The binder covers a patch of short strands and loops on the PAN domain of the Arabidopsis thaliana G-type lectin S-receptor-like serine/threonine-protein kinase At1g11280. This surface offers tyrosine rings, aliphatic side chains and exposed backbone, with a few charged residues around them.

Target sequence: CQANLSTKTQGKGVDVFYRLANVKPPDLYEYASFVDADQCHQGCLSNCSCSAFAYITGIGCLLWNHELIDTIRYSVGGEFLSIRL

The starting binder is an antibody Fv: VH: QVQLVQSGAEVKKPGASVKVSCKAFGYTFTSQYIHWVRQAPGQGLEWVGWIFPGSGDTNYAQKFQGRVTMTRDTSISTAYMELSRLRSDDTAVYYCARHGPTVPGFLIWGQGTMVTVSS VL: DIQMTQSPSSVSASVGDRVTIACRASESVLFGVNWYQQRPGKAPQLLIYADSNLVSGVPSRFSGSGSGTDFTLTINSLQPEDFATYYCQQLSNGYATFGGGTKLEIK

Predicted complex (target, then binder):
Amino acid sequence: CQANLSTKTQGKGVDVFYRLANVKPPDLYEYASFVDADQCHQGCLSNCSCSAFAYITGIGCLLWNHELIDTIRYSVGGEFLSIRL
Amino acid sequence: QVQLVQSGAEVKKPGASVKVSCKAFGYTFTSQYIHWVRQAPGQGLEWVGWIFPGSGDTNYAQKFQGRVTMTRDTSISTAYMELSRLRSDDTAVYYCARHGPTVPGFLIWGQGTMVTVSS
Amino acid sequence: DIQMTQSPSSVSASVGDRVTIACRASESVLFGVNWYQQRPGKAPQLLIYADSNLVSGVPSRFSGSGSGTDFTLTINSLQPEDFATYYCQQLSNGYATFGGGTKLEIK
């Protein structure tokens, strides 16, 4: 990850987030006051320490500014977790 | 300091409507959900719904659908909850609440507004 | 909509006792469970968020645990100020739900 890559690239190919459905959000997140999922995404993208984000309706933006260790998937239900590749 | 300040107590007759206000201080009003929670005397907490002031989007508990309307005025950082066709069992303290600055739980509560519905 | 069933509805205990309060969800809770304390005449206060995280300033005698549908709040040496009503709460799919509450009374 390069901190300034998003300003120099027009495509998705430099820093790409993989979106997992039906996930229990991992522990040790930071809560951010971004107003929607796009701003939540951009907030994580612009911070190389941010390895994942989730925007949760009714709560807001969650950021994982550390390496993720575990995720738990459900067959039905859960939230979308976007993980930096 | 982040703070929510609510309007004063209301006494209403059955069939009327009530509109409770919740003024926000100390943060960007448009960036945080405002939740409404009520509590009848001697009873538990009951979630009514939320409004997202940035968009005006709302979501209501099914029990209140059709009777509750949540609005906001972003120019004065104030959220509103209006409940119509009041019944005596709507007598309760109505709270507004929001998540903490770094905590996804209702850390910040208004002082509550007592609404009494009596014939 | 996820229903939250809290038990017991009341409990009598003495200072120094260990108390456990249970909360069961009708389906898996996506973001975990928050726990609130409410003293008479006061607004609720958040104690624990996302199952087990203590809010800053909450005494360490409070702890939370659980996963999936079964969650608990434990108080490991009751103090006089702990006699209050406790609520669990979840928020999933844009809806929040509180448990019915557990009133903790002095024996």

A structure prediction model supplies every pose and outcome described here, so all are computed and none measured. Numbering runs sequentially along each chain. Binder residues are marked VH or VL, and unmarked residues belong to the target. Each mutant is built on and compared with the template, the best design up to that point.

At the start, VH Y33, VH H35, VH W50 and VL L91 gather around the target's T57–I59 turn, while neighbouring binder loops reach Y29, Y31, V35 and E79.

The first mutant, VH V103I, enlarges a CDR-H3 residue that only grazes Y31. Predicted affinity is about the same. The isoleucine grazes Y29 instead, so its extra methyl group probably finds little to bury against.

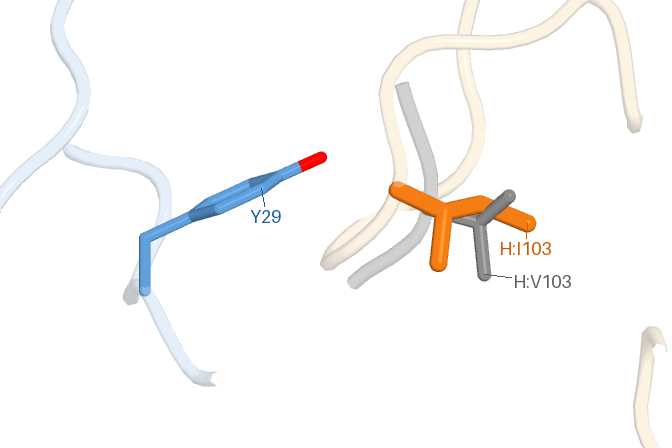
VH V103I beside target Y29, with the old binder laid onto the new pose; close-ups show the old side chain gray, the new one orange and target residues blue. These views use one predicted model apiece and draw its polar contacts as dashes; the text counts only contacts that most of the models share.

VL S28V replaces a CDR-L1 serine in faint contact with Y74. The modelled interface holds level. Valine does settle against the Y74 ring, but a small contact at the rim seems to count for little.

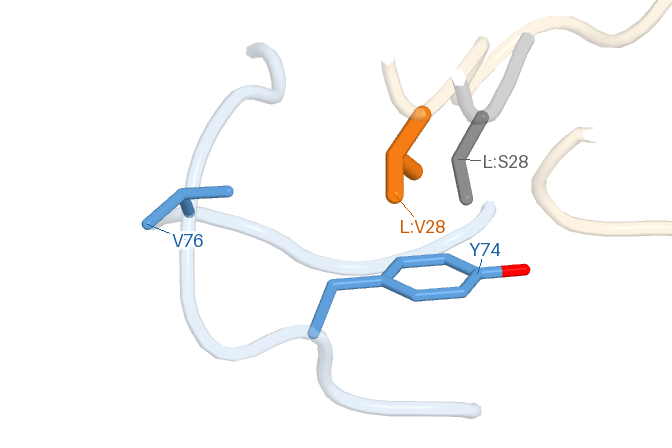
VL S28V with target Y74 and V76.

VL Y49M + VL A50R changes a framework tyrosine that skims Y29 and a CDR-L2 alanine that rests on it. There is no predicted gain or loss. Methionine makes no lasting contact, while arginine lies against P25 and Y29, hydrogen-bonds to the P25 and P26 backbone and forms a salt bridge with D27. The heavy chain meanwhile loses hydrogen bonds to Y31 and Y55, which may cancel the benefit.

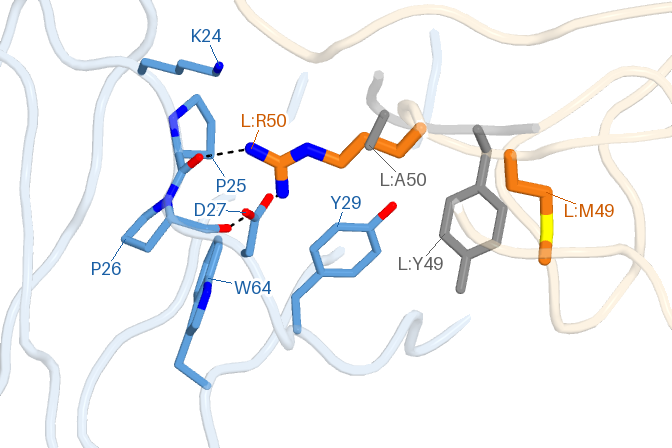
VL Y49M + VL A50R with target P25, P26, D27 and Y29.

VH H99Y + VH P101V alters CDR-H3, where histidine hydrogen-bonds to the G58 backbone and touches I59, and proline brushes Y31. The pair is predicted to be harmless, though no better. Tyrosine contacts Y31 and I59, and valine stays marginal. The added packing may only offset the missing polar contacts, which include the G58 bond and the salt bridge from VL D51 to K24.

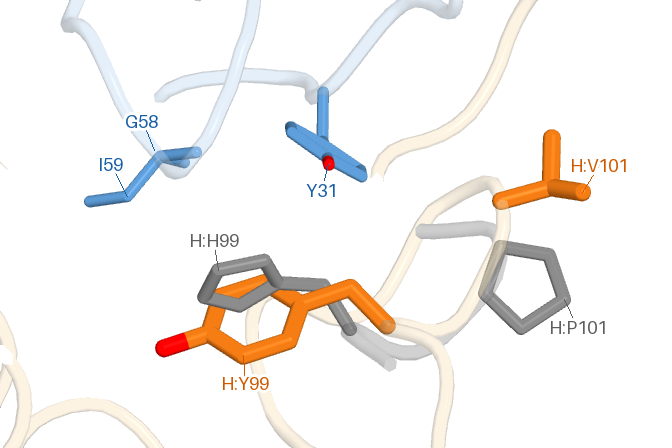
VH H99Y + VH P101V with target Y31, G58 and I59.

VH Q32G removes a CDR-H1 side chain that leans on Y31 and hydrogen-bonds to it. Predicted affinity hardly moves. Glycine keeps only a trace of that contact, suggesting that the glutamine is dispensable, although new light-chain contacts with Y74 and V76 could be compensating.

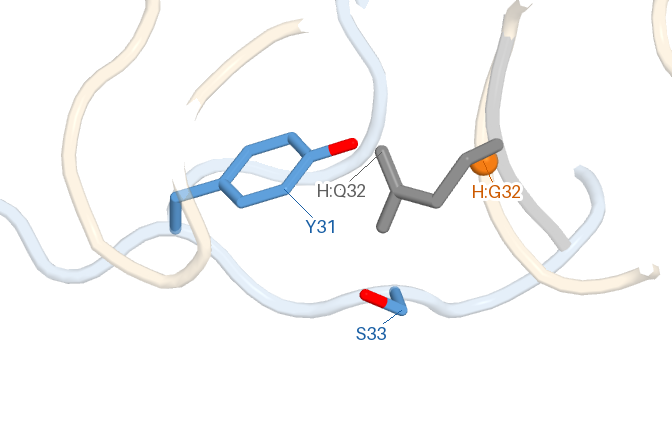
VH Q32G with target Y31 and S33.

VH H99T + VL D51Y replaces both the histidine bonded to G58 and the CDR-L2 aspartate paired with K24. The modelled interface deteriorates. The binder can no longer be placed reliably, so there are no new contacts to interpret. Both polar links disappear harmlessly in VH H99Y + VH P101V, so the incoming side chains may be at fault, but their effects cannot be separated.

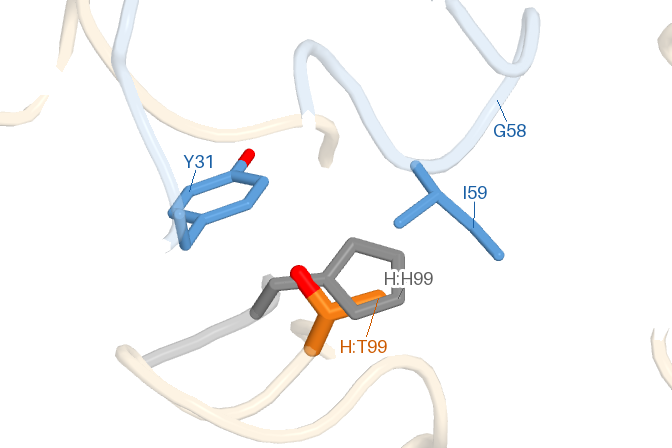
VH H99T with target Y31, G58 and I59.

VH H99M + VL L91V changes the same histidine and shortens a CDR-L3 leucine lying against G58 and I59. The prediction is essentially unchanged. Methionine meets Y31 and valine retains I59, while VH Q32 lets go of Y31, in what looks like an even trade.

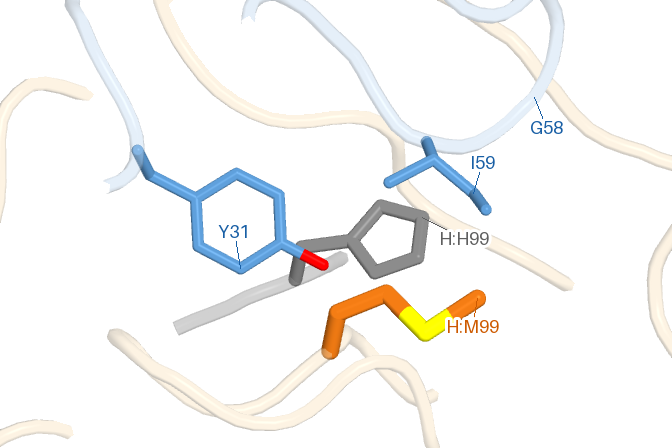
VH H99M with target Y31, G58 and I59.

VH Q32V + VH H99M puts nonpolar side chains in place of the glutamine on Y31 and the histidine on G58 and I59. This is predicted to be helpful, and the mutant becomes the template. Methionine spans Y31 and I59, and valine sits just within reach of S33. A flexible hydrophobic chain plausibly suits the space between ring and isoleucine, but neither substitution is tested alone.

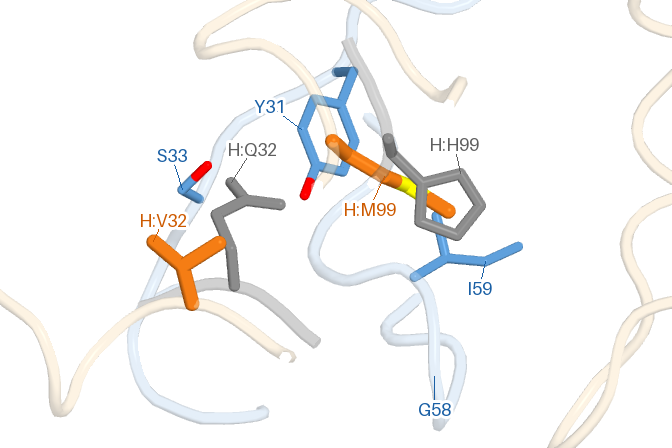
VH Q32V + VH H99M with target Y31, S33, G58 and I59.

In VH Y33F + VL L30F, the original CDR-H1 tyrosine lines the T57–I59 turn and hydrogen-bonds to Y55 and the G58 backbone, while the CDR-L1 leucine touches P25, Y74, G78 and E79. Predicted affinity is probably lower. VH F33 still lines the turn but makes neither hydrogen bond, and VL F30 exchanges P25 for G77. The missing hydroxyl is a reasonable suspect, though the second substitution may contribute.

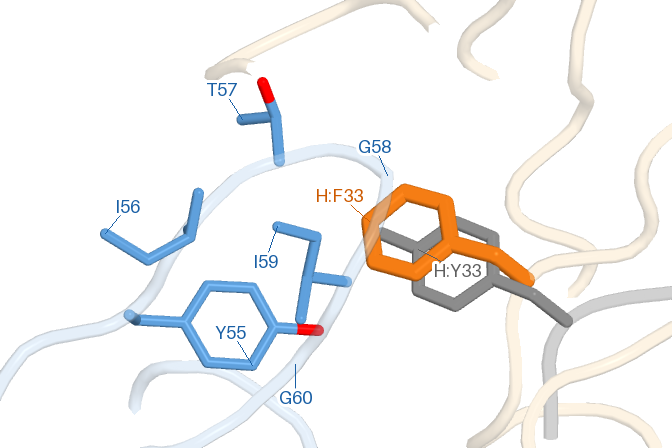
VH Y33F with target Y55, T57, G58 and I59.

VH P101N + VL F31V replaces a proline loosely adjoining Y31–S33 and a CDR-L1 phenylalanine whose ring contacts P25, I56, I59, L62 and E79. The modelled interface is neither better nor worse. Asparagine bonds through its backbone to S33 and touches F34, while valine keeps I56, I59 and a backbone hydrogen bond to Y29. Gains on the heavy chain may balance the reduced light-chain packing.

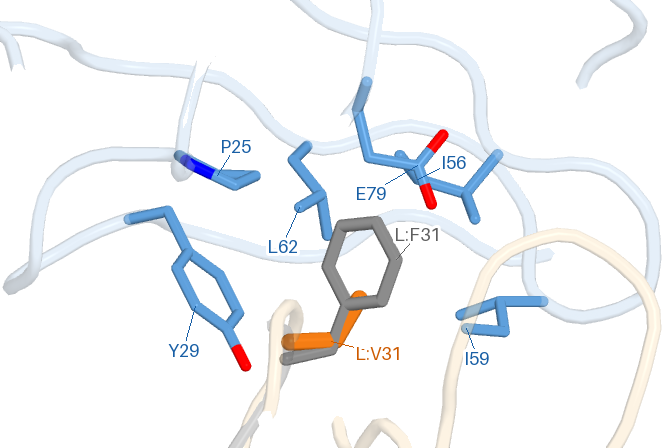
VL F31V with target P25, Y29, I56, I59, L62 and E79.

VL N93P changes a CDR-L3 asparagine that sits against I56 and E79 and hydrogen-bonds to T57 and E79. The substitution is predicted to be neutral. Proline preserves the packing without those hydrogen bonds, which suggests they are worth little more than bonds to water.

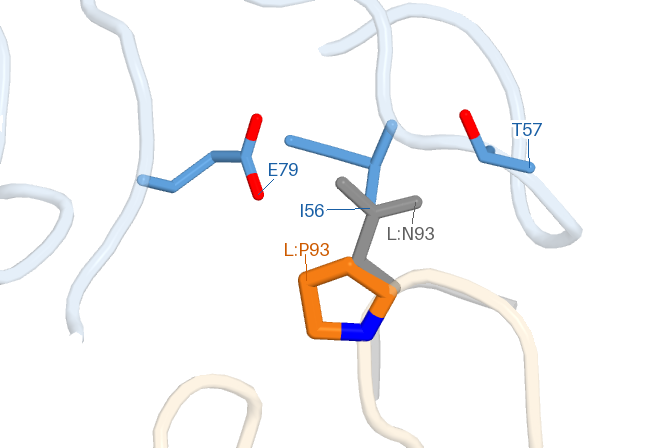
VL N93P with target I56, T57 and E79.

VH F52N + VL N93P combines that substitution with replacement of a CDR-H2 phenylalanine resting on V35. Predicted affinity is higher, and both are carried forward. VH N52 still touches V35 and now hydrogen-bonds to its backbone, while VL P93 stays on I56 and E79. Backbone-to-backbone bonds also appear from VH S31 to V35 and from VH P101 to S33. Since the proline alone is neutral, VH F52N probably drives the gain, alone or together with it, perhaps by letting the heavy chain approach this exposed backbone.

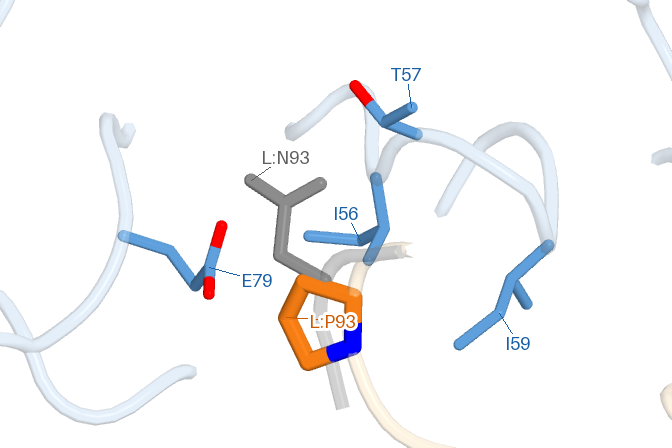
VL N93P with target I56, T57, I59 and E79.

VH P101E + VH P104I replaces two CDR-H3 prolines, the first bonded to the S33 backbone and the second lying on Y31. No clear predicted change follows. Glutamate keeps the backbone bond, which apparently needs no particular side chain. Isoleucine reaches Y29, Y31 and I59, and the contacts do not explain why that brings no benefit.

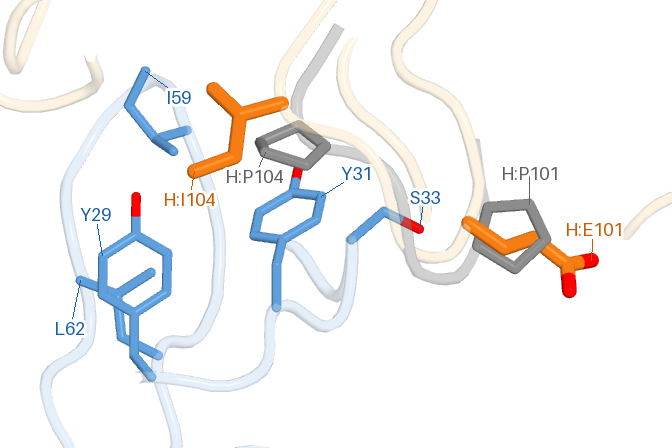
VH P101E + VH P104I with target Y29, Y31, S33 and I59.

VH R98Q + VL P93L changes a CDR-H3 arginine that scarcely reaches S33 and the proline on I56 and E79. The result is a predicted loss. Glutamine has no consistent contact, leucine keeps only E79, and the bond from VH S31 to V35 disappears. Proline may hold CDR-L3 in a shape that fits I56, although the arginine could also be supporting its own loop.

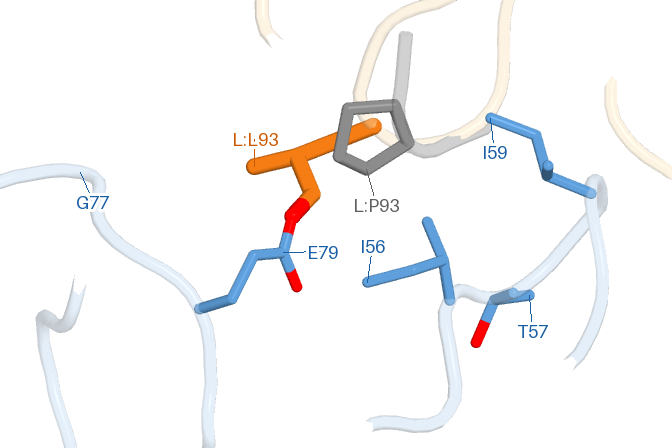
VL P93L with target I56, T57, G77 and E79.

VL S92V + VL P93K replaces the same proline and the adjacent serine, which lightly touches T57 and I59. This pair is predicted to be harmful. Valine only skims I59, and lysine contacts G77 in place of I56 and E79. Both mutants that remove this proline lose its I56 contact, which hints that it matters, though each carries a second substitution.

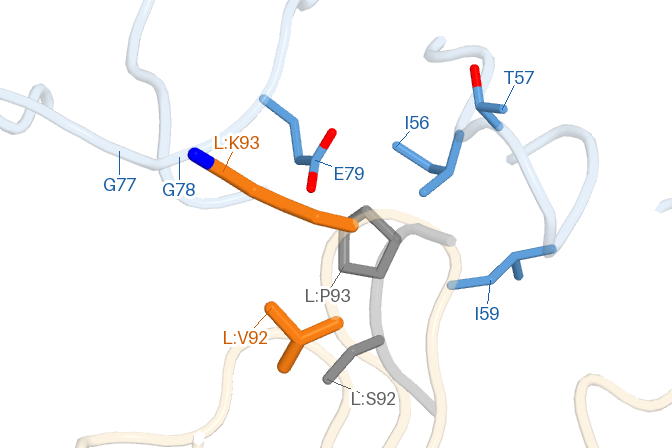
VL S92V + VL P93K with target I56, I59, G77 and E79.

VH V32T + VH W50T alters a valine at the fringe of S33 and V35 and the CDR-H2 tryptophan covering T57 and G58. The modelled interface deteriorates slightly. VH T32 sits much as valine does, whereas VH T50 hardly reaches G58. Losing the broad indole surface over the turn is the likelier cause.

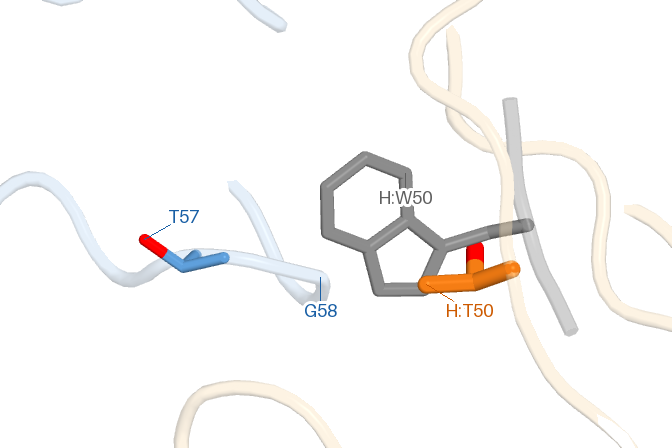
VH W50T with target T57 and G58.

VH V32L + VL S92F enlarges two lightly engaged residues, the valine near S33 and V35 and the serine near T57 and I59. Predicted affinity is lower. Leucine presses on S33, but phenylalanine finds only glancing contacts with I59 and G77. VH M99 loses Y31 and VH S31 loses its bond to V35, so the added bulk may be displacing neighbours.

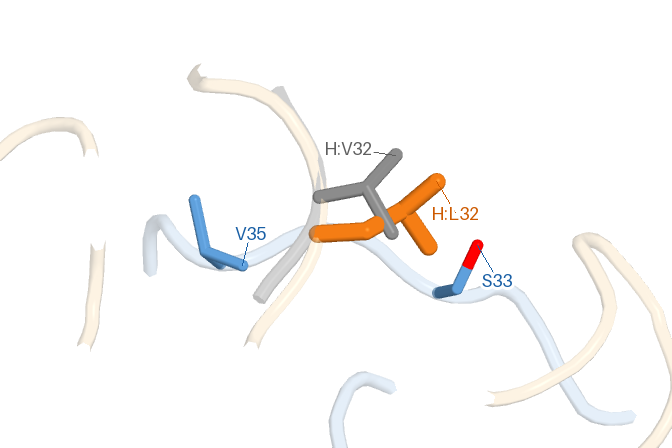
VH V32L with target S33 and V35.

VH P101N + VL F31V returns on the present template, where the proline already bonds to the S33 backbone and the phenylalanine contacts P25, I56, I59 and L62. There is a slight predicted gain, and the pair joins the template. Asparagine keeps the S33 bond, and valine touches I56 and bonds through its backbone to Y29. VH V32, VH M99 and VL L30 pick up S33, I59 and P25 respectively, although VH S31 loses its bond to V35. The pair is neutral on the earlier template, so its small benefit seems to depend on the surrounding loops.

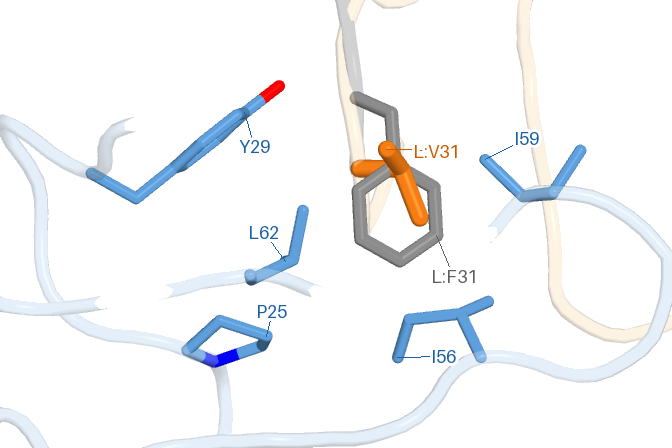
VL F31V with target P25, Y29, I56, I59 and L62.

VH G54K adds a side chain at a CDR-H2 position with no stable target contact. The modelled interface improves slightly, and the substitution is kept. Lysine lays its aliphatic stem on V35 and forms a salt bridge with D36. That charge pairing probably supplies the gain, perhaps tempered by lost packing between VH N52 and V35 and between VL V31 and I56.

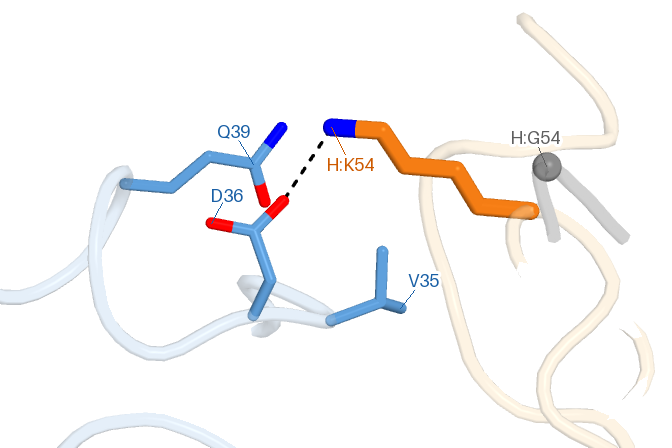
VH G54K with target V35, D36 and Q39.

The best design overall carries VH Q32V + VH F52N + VH G54K + VH H99M + VH P101N + VL F31V + VL N93P. It is predicted to be far better than the start, and its interface is modelled with moderate confidence.

Its sequence is: VH: QVQLVQSGAEVKKPGASVKVSCKAFGYTFTSVYIHWVRQAPGQGLEWVGWINPKSGDTNYAQKFQGRVTMTRDTSISTAYMELSRLRSDDTAVYYCARMGNTVPGFLIWGQGTMVTVSS VL: DIQMTQSPSSVSASVGDRVTIACRASESVLVGVNWYQQRPGKAPQLLIYADSNLVSGVPSRFSGSGSGTDFTLTINSLQPEDFATYYCQQLSPGYATFGGGTKLEIK

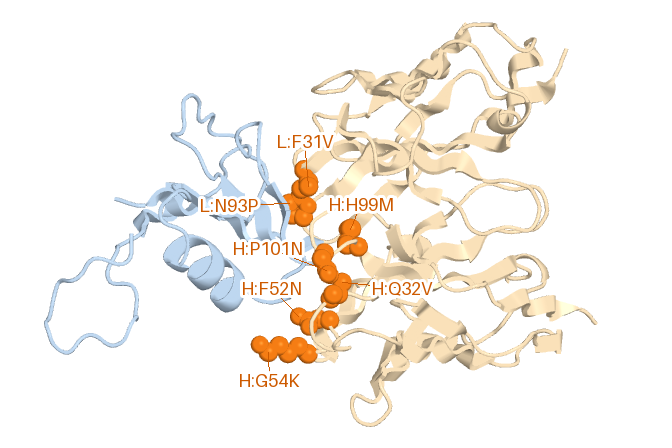
The whole final complex, with the target pale blue, the binder pale orange and side chains that differ from the start as orange spheres.

The predictions favor a binder that encloses the target's T57–I59 turn and hydrogen-bonds to its exposed backbone. At the turn, that means a tyrosine at VH 33 for Y55 and G58, a histidine at VH 35 for the G58 backbone and a broad aromatic at VH 50. Methionine at VH 99, accompanied by valine at VH 32, provides a hydrophobic bridge between Y31 and I59. Along S33–D36, the preferred arrangement is a small polar asparagine at VH 52, a positive lysine at VH 54 and a backbone bond from VH 101, where several side chains are tolerated. On the light chain, proline or asparagine at VL 93 keeps contact with I56 and E79, and valine can suffice at VL 31.

The changes to avoid, each seen only in a double mutant, are removing the VH 33 hydroxyl, shrinking VH 50, enlarging VL 92, placing leucine or lysine at VL 93, and combining VH H99T with VL D51Y. Extra contacts at the rim, around D27 or Y74, bring no predicted gain in affinity.